# Lab notes: nanobody substitutions against an NfeD-like C-terminal domain

The target was an NfeD-like C-terminal domain-containing protein from an unclassified cyanobacterium, and the 73 residues used may be one domain of it. Every structure and every binding outcome below was computed; none has been tested at the bench.

Target sequence: MMMLLPKTNSLDYAIVDKPIALHQPGRIKYQGTYWKAALADPSCERIEVGESVRVVDRQGITLLVTPVSFESV

The binder was a nanobody of 124 residues, numbered here sequentially along the chain.

Starting binder sequence: QVQLQESGGGLVQTGGSLRLSCKASGRTSGIDYTAWSRQAPGKQREFVASIDMSDGSTYYSGSVKGRFTVSRDNAKETVYLQMNDLKPEDSAVYYCAAIEERYRGGRLIAIFYWGRGTQVTVSS

The predicted pose of the binder on its target:
């Protein structure tokens, strides 16, 4: 096993629990609880359940996220 | 690329302390976070603690908060994990990782560079 990801969201990473689309907020599991989440950048049109995101900002009760891919060297 | 070497592991009794070191060499520019993880036999690797290399902010798992402290010495290219009040359940191989984040087409790529690990054994 060459790559292991952190299991917590302490690096501002989270897992999508309800799909996030342009103009349609979804939900992420972040820091042990669920948060409403929206796309931070419109060039990403959709993030599916189970995908990883980075929390990049917050607007009220909604977290702004960008999708993230992990690589191990 | 960046290479990491952990040290400072060993055998310690319950209630004792150890300080682990994660020394970085090679290309260290561009590293956004350094993290400590651990893996006990038969268990999945779990997050322990991390430090944001830009501003020094630290983060801890609930199981170690209040007992472990992560810190850094930029001049020595070293990140430390001070482990106090050690318990048998802290026994594991401890790994450090350097994390580089890059944007590519609206997607963030998080690149992990892992050390080889150092064994910590806490006896009762």
């Amino acid at each position: 096993m060459m790559m292991l990801l952190p299991k917590t969201n302490s690096l501002d990473y989270a897992i999508v629990d309800k799909p996030i689309a342009l103009h349609q907020p979804g939900r992420i599991k972040y820091q042990g609880t669920y948060w409403k989440a929206a796309l931070a950048d419109p060039s990403c049109e959709r993030i599916e359940v189970g995908e990883s995101v980075r929390v990049v900002d917050r607007q009220g009760i909604t977290l702004l996220v960008t999708p993230v891919s992990f690589e191990s060297v | 690329q960046v290479q990491l070497q952990e040290s400072g592991g060993g055998l310690v009794q319950t209630g004792g302390s150890l300080r682990l070191s994660c020394k970085a060499s090679g290309r260290t520019s561009g590293i956004d976070y350094t993290a400590w993880s651990r893996q006990a036999p038969g268990k999945q690797r779990e997050f322990v603690a991390s430090i944001d290399m830009s501003d020094g902010s630290t983060y801890y798992s609930g199981s170690v908060k209040g007992r472990f402290t992560v810190s850094r010495d930029n001049a020595k290219e070293t990140v430390y994990l001070q482990m106090n009040d050690l318990k048998p359940e802290d026994s594991a191989v401890y790994y450090c990782a350097a994390i580089e984040e890059r944007y590519r087409g609206g997607r963030l790529i998080a690149i992990f560079y892992w050390g080889r690990g150092t064994q910590v054994t806490v006896s009762s």

## The site and the starting interface

The modelled site centered on the target strand from T66 to V73. Binder CDR3 ran along it, with L108, A110 and F112 making backbone-to-backbone hydrogen bonds to P67, S69, E71 and V73. Around that strand the target offered greasy surface (L4, P6, L11, V68, F70) and charged residues (E51, R54, E71). Binder R107 formed a salt bridge with target E51, and binder E101 formed one with target R54. Y33 in CDR1, Y59 in CDR2 and the framework residues R45 and F47 covered the target's N-terminal stretch, from L4 to L11.

Each variant was compared with the parent, meaning the best design so far. At first, that was the starting binder.

## S50R and L108N

As a result of S50R in CDR2 and L108N in CDR3, much of the predicted affinity toward the target was lost. In the parent, S50 only grazed target S10 and L11, while L108 lay against R54 and V68 and its backbone bonded to P67 and S69. The variant's placement was too uncertain to read new contacts. Polar asparagine probably suited V68 less well than leucine, but arginine arrived at the same time, so the blame could not be divided. The parent stayed.

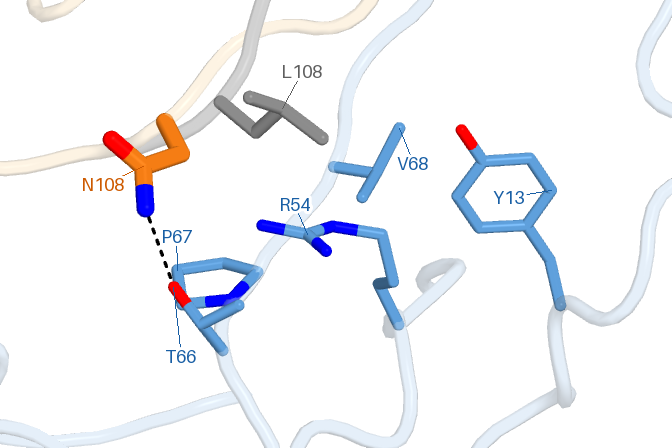
L108N beside target residues R54, P67 and V68, with the old side chain in gray, the new one in orange and the target in blue. Only one of the repeated predictions is pictured each time, with dashes for its possible hydrogen bonds; only those that persist from model to model count as bonds in the text.

## A110S and I111M

Following A110S and I111M, neighbors in CDR3, the target was predicted to be bound worse than by the parent. A110 had rested on target F70 and bonded through its backbone to S69 and E71; I111 had only skimmed E71 and V73. No reliable contacts could be drawn for the new side chains. Serine is more polar than alanine, which may have been a poorer match for F70. The starting binder remained the parent.

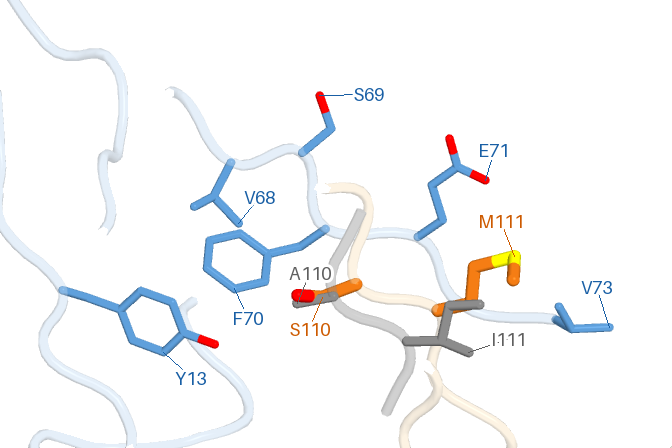
A110S and I111M near target residues S69, F70, E71 and V73.

## I111V and F112D

The I111V and F112D variant, in short, was predicted to bind the target about the same. In the parent, F112 sat against P6 and F70, with backbone bonds to E71 and V73. In the variant, D112 hydrogen-bonded to target S10 instead, and V111 rested on V73. The whole pose shifted: F47 moved from S10 to L11 and D12, I99 reached S10, and E101 no longer lay against R54. These new contacts may have offset the lost aromatic one. Neither substitution was carried forward.

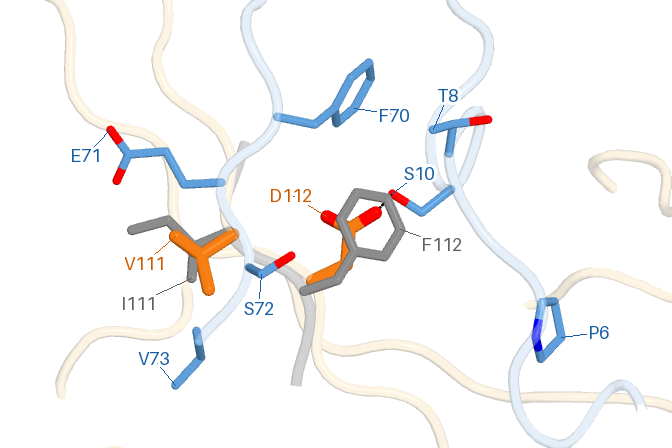
I111V and F112D near target residues P6, S10, F70 and V73.

## E101W and L108N

The interface with the target after E101W and L108N was plausibly less stable, by the model's reckoning. E101 had held a salt bridge to target R54 and a hydrogen bond to Y13, and L108 had covered R54 and V68. The model gave no dependable position for W101 or N108. Tryptophan has no negative charge to pair with R54, a likely cost, though L108N could have contributed as well. The parent was unchanged.

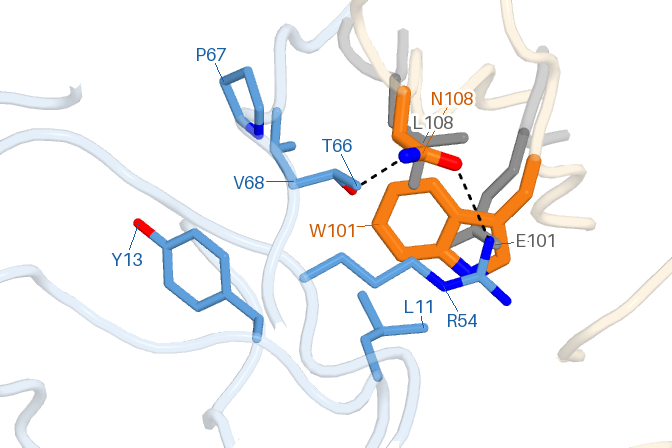
E101W and L108N near target residues Y13, R54 and V68.

## Y59E and L108D

The thing to know about Y59E and L108D is that together they were predicted to weaken the interaction with the target. Y59, in CDR2, had rested on target S10; L108 had its usual place over R54 and V68. The new contacts could not be resolved with any certainty. Aspartate might have been drawn to R54, but its charge would be a poor partner for V68, and that may have mattered more. The pair was dropped.

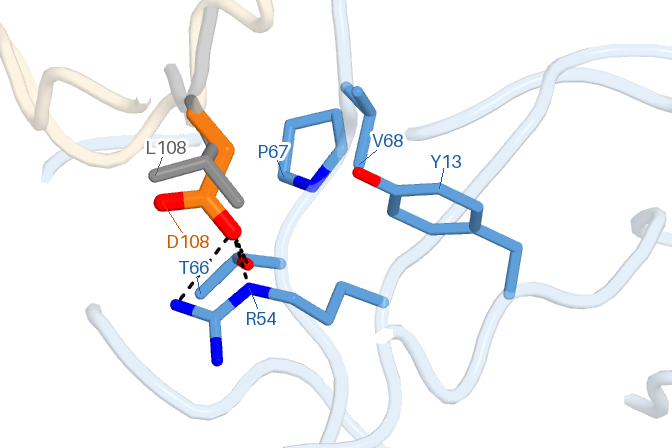
L108D near target residues R54, P67 and V68.

## Y103F and I109W

As a result of Y103F and I109W, predicted affinity was neither gained nor lost to any clear degree. Y103 had lain against target T66, and F103 turned to D41. I109 had lain against E71, and W109 settled on S69. Each side chain traded one neighbor for another, which fits the level outcome. The starting binder stayed the parent.

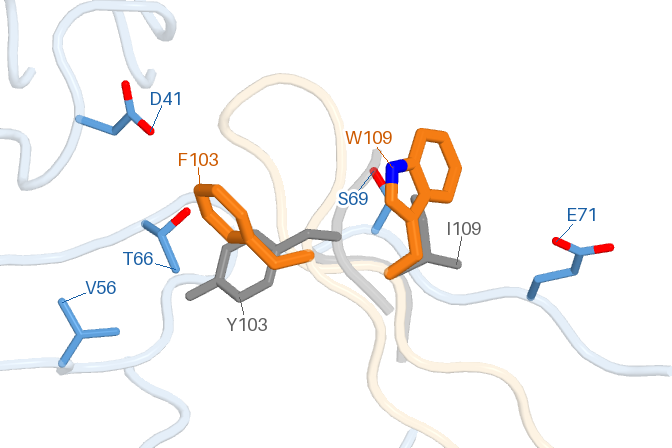
Y103F and I109W near target residues D41, T66, S69 and E71.

## L108E and Y113M

Following L108E and Y113M, the target was expected to be bound worse than by the parent. L108 had covered R54 and V68, and Y113, near the end of CDR3, had rested on V73. Neither replacement had a trustworthy modelled position. Glutamate, like aspartate, carries a charge that V68 would not welcome, although the loss of the Y113 ring could also have contributed. Neither change was kept.

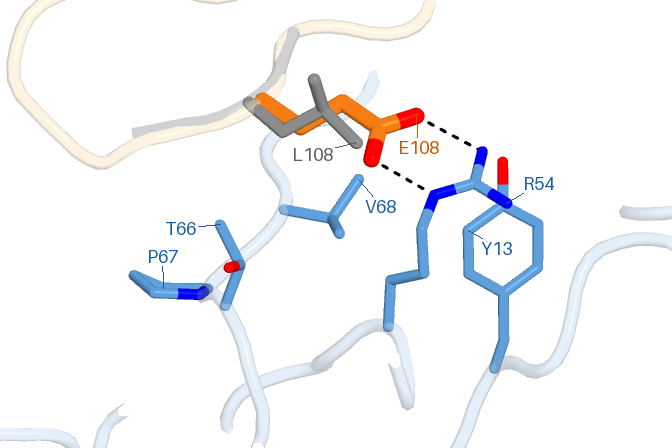
L108E near target residues R54, P67 and V68.

## F112W and Y113F

The F112W and Y113F variant was, simply put, predicted to bind the target worse. F112 had sat against P6 and F70, and Y113 against V73. Both replacements were still aromatic, so loss of greasy character could not explain the result. Tryptophan's larger size may have been hard to fit, but the new pose was too unsure to show it. The parent held.

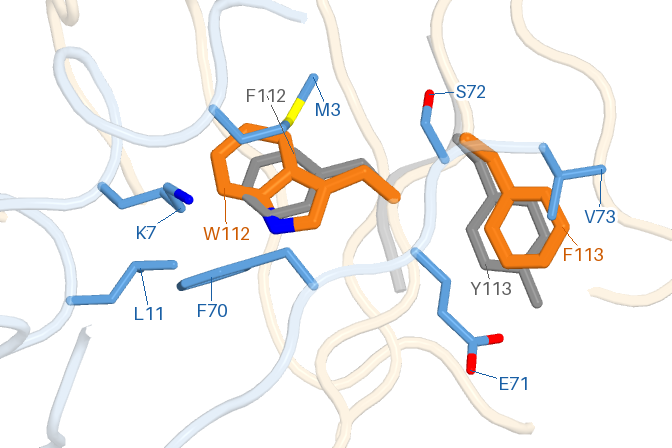
F112W and Y113F near target residues F70, E71 and V73.

## Y103W and A110G

The interface with the target after Y103W and A110G was plausibly far less stable, according to the prediction. Y103 had touched T66; A110 had touched F70 and held backbone bonds to S69 and E71. The model could not settle where the new residues went. Glycine has no side chain to offer F70 and makes the backbone more flexible, a possible cause of the drop, though Y103W was not tested apart from it. The parent stayed as it was.

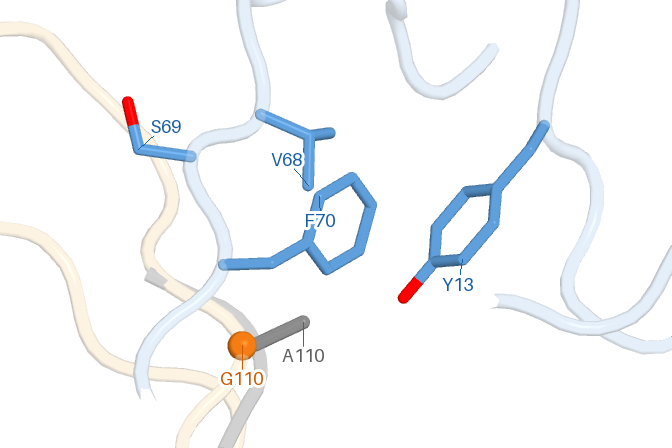
A110G, from the variant with Y103W, near target residues V68, S69 and F70.

## Y59F and A110G

The thing to know about Y59F and A110G is that the pair was predicted to weaken the interaction with the target severely. Y59F removed only a hydroxyl from a residue resting on S10, while A110G again removed the methyl group facing F70. No contacts could be read with confidence. With A110G present in both this variant and the previous one, glycine at 110 became the likelier culprit, though still not an isolated one. Nothing was carried forward.

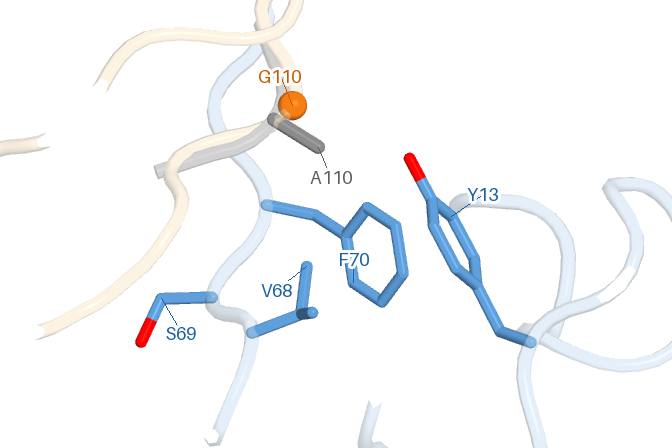
A110G, from the variant with Y59F, near target residues V68, S69 and F70.

## Y33D and I111T

As a result of Y33D in CDR1 and I111T in CDR3, predicted affinity was neither gained nor lost. Y33 had rested on L11 and hydrogen-bonded to R54; D33 made no lasting contact, and neither did T111. The pose shifted, and F112 came away from P6. The contacts recorded only losses, so they did not explain why the outcome stayed level. The starting binder remained the parent.

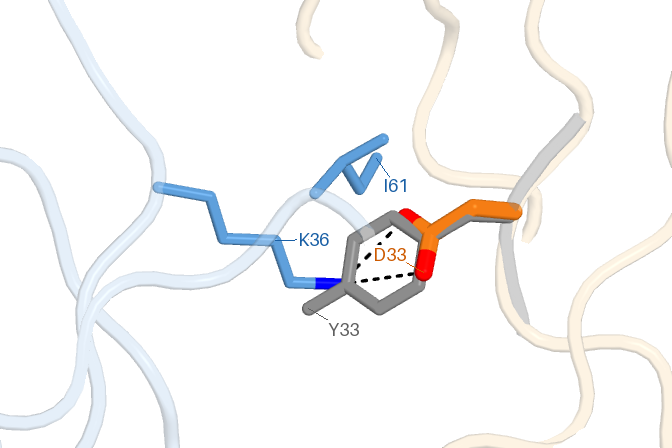
Y33D, with the old binder laid onto the new pose, near target residues K36 and I61.

## Y59W and G106E

Following Y59W and G106E, the target was predicted to be bound about as well as by the parent. W59 rested on S10, just as Y59 had. At 106, in CDR3, glycine's backbone hydrogen bond to T66 disappeared, and E106 merely brushed S43. The pose moved: R104 formed a salt bridge with E71, and A110 and F112 reached Y13, while L108 lost its backbone bond to P67 and F112 left P6. The new salt bridge may have helped balance the losses. The parent was retained.

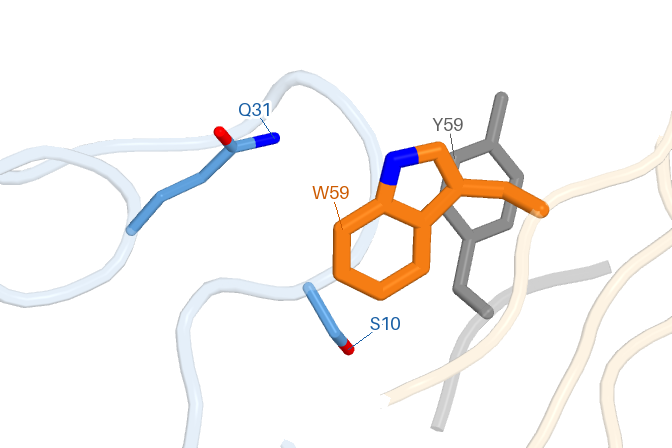
Y59W near target residues S10 and Q31.

## L108W and F112M

The L108W and F112M variant, in brief, was predicted to bind the target much worse. L108 had covered R54 and V68, and F112 had covered P6 and F70. Both new side chains were still largely nonpolar, so size and shape were likelier problems than polarity; tryptophan is far bulkier than leucine. The modelled pose was too doubtful to confirm this or to separate the two changes. Both were set aside.

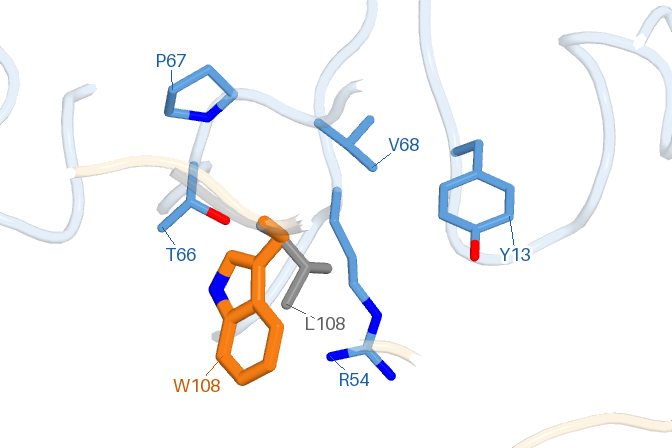
L108W near target residues R54, P67 and V68.

## R107G and A110L

The interface with the target after R107G and A110L was plausibly as stable as before, on the model's estimate. R107 had paired with E51, rested on P67 and hydrogen-bonded to S69; G107 only skimmed T66 and P67. L110, by contrast, kept the backbone bonds to S69 and E71 and spread from F70 onto Y13 and V68. The pose also shifted, bringing Y33 to P6 and F47 to M3 and L4, while E101 came away from R54. Leucine's added greasy contact may have paid for the lost salt bridge. The parent did not change.

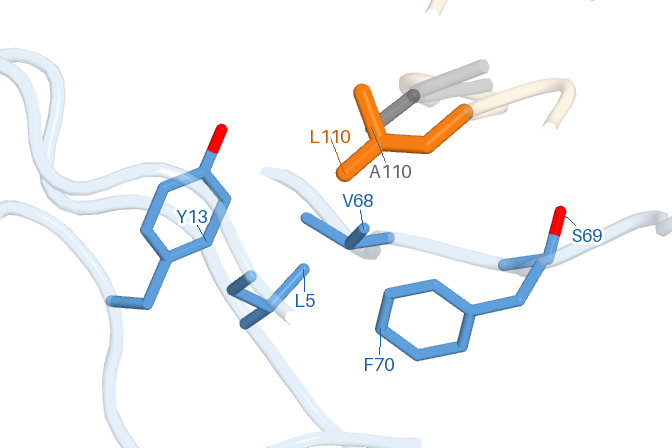
A110L near target residues Y13, V68 and F70.

## R107P and F112R

The thing to know about R107P and F112R is that they were predicted to weaken the interaction with the target greatly. R107 had supplied the salt bridge to E51, and F112 the aromatic contact with P6 and F70. No firm contacts emerged for either replacement. Proline carries no charge to pair with E51, and that loss probably hurt, but F112R came with it. The starting binder was still the parent.

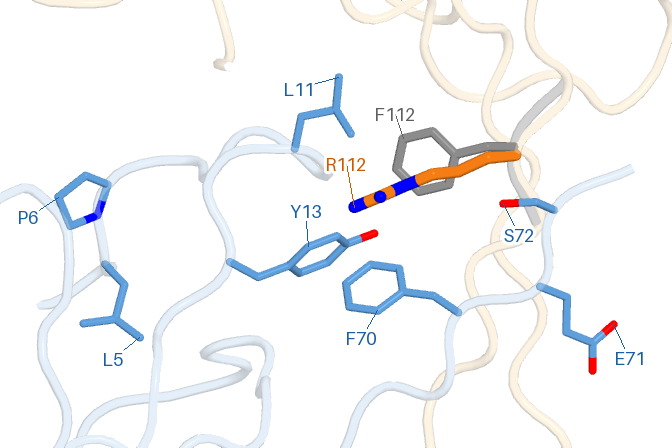
F112R near target residues P6, F70 and E71.

## D55E and G106Y

As a result of D55E in CDR2 and G106Y in CDR3, predicted affinity toward the target was gained. Neither D55 nor E55 made a lasting contact. G106 had offered only its backbone hydrogen bond to T66; Y106 kept that bond and laid its ring against D41, S43, C44 and P67. The larger aromatic surface was the probable source of the gain, although D55E was never tested alone. Both substitutions were carried forward, and this variant became the parent.

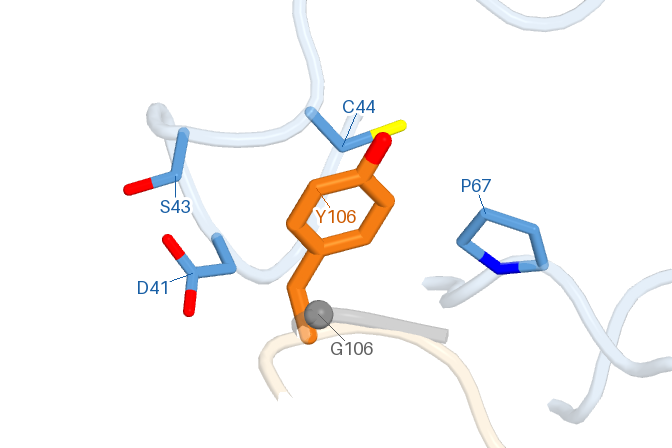
G106Y near target residues D41, S43, C44 and P67.

## Y106G and I111T

Following Y106G and I111T, made on the new parent, the target was expected to be bound worse than by that parent. G106 lost the tyrosine's hold, only grazing D41, S43, C44, T66 and P67. T111 gained a hydrogen bond to E71, R102 gained a salt bridge with E71, and S50 reached L11. Those additions apparently did not make up for the missing ring, though I111T may have had its own cost. The parent, with E55 and Y106, stayed.

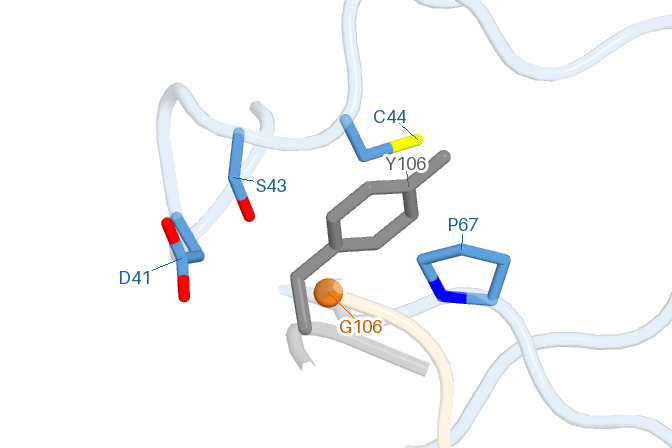
Y106G near target residues D41, S43, C44 and P67.

## I109Y and A110I

The I109Y and A110I variant was, in a word, predicted to bind the target better. Y109 kept I109's contact with E71 and added S69. I110 preserved the backbone bonds to S69 and E71 and extended from F70 to Y13 and V68. Nearby, Y33 gave up its hydrogen bond to R54 and met P6, F47 moved from S10 to L4, and Y59 moved from S10 to T8. The extra nonpolar surface at 110 was a plausible reason, but the two changes were not separated. Both were carried forward.

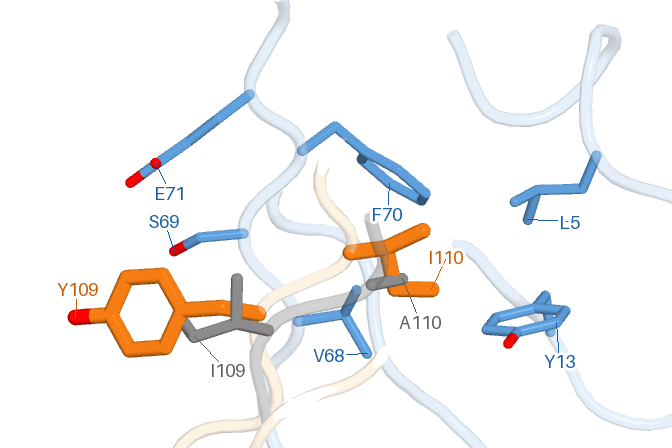
I109Y and A110I near target residues Y13, V68, S69, F70 and E71.

## The final design

This last variant was the overall best, predicted to be far better than the starting binder, with a confidently modelled interface. It carried D55E, G106Y, I109Y and A110I.

Final binder sequence: QVQLQESGGGLVQTGGSLRLSCKASGRTSGIDYTAWSRQAPGKQREFVASIDMSEGSTYYSGSVKGRFTVSRDNAKETVYLQMNDLKPEDSAVYYCAAIEERYRGYRLYIIFYWGRGTQVTVSS

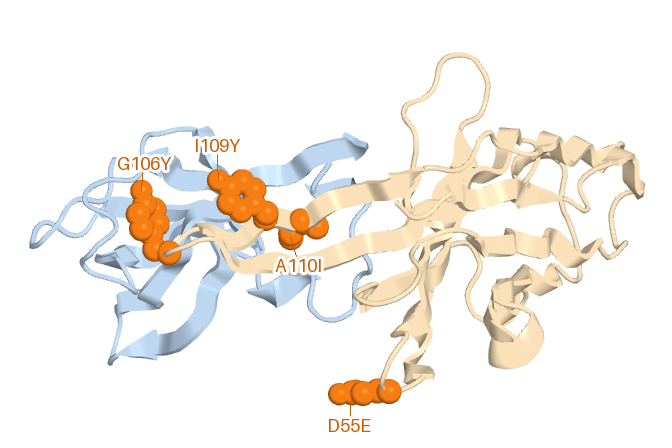
The whole final complex, with the target in pale blue, the binder in pale orange and the side chains that differ from the start as orange spheres.

## What this target wants from a binder

The predictions favor a CDR3 that pairs its backbone with the target strand from P67 to V73 and fills the greasy surface beside it. All substitutions came in pairs, so each lesson about a single position is provisional.

At 110, they favor a branched nonpolar side chain reaching Y13, V68 and F70. Isoleucine appeared in a gain and leucine in a level result, while serine and glycine appeared only in losses. At 108, they favor keeping leucine over R54 and V68: asparagine, aspartate, glutamate and tryptophan all accompanied losses. At 106, tyrosine suits the patch formed by D41, S43, C44 and P67; glutamate was level with the original glycine, and returning to glycine accompanied a loss. At 109, tyrosine came with a gain, tryptophan with no change.

The charged pairs, R107 with E51 and E101 with R54, look worth keeping, though R107G was tolerated alongside A110L. Phenylalanine at 112 is the safer choice: tryptophan, methionine and arginine accompanied losses, while aspartate was tolerated only with a shifted pose. Y113 is best left alone, since both variants that changed it fared worse.

The edges seem more forgiving. Y33D and Y59W each sat in a level variant, but Y59E and Y59F sat in poorer ones whose partners may have been to blame. What the predictions advise against most clearly is polar, charged or oversized side chains at 108, and glycine at 110.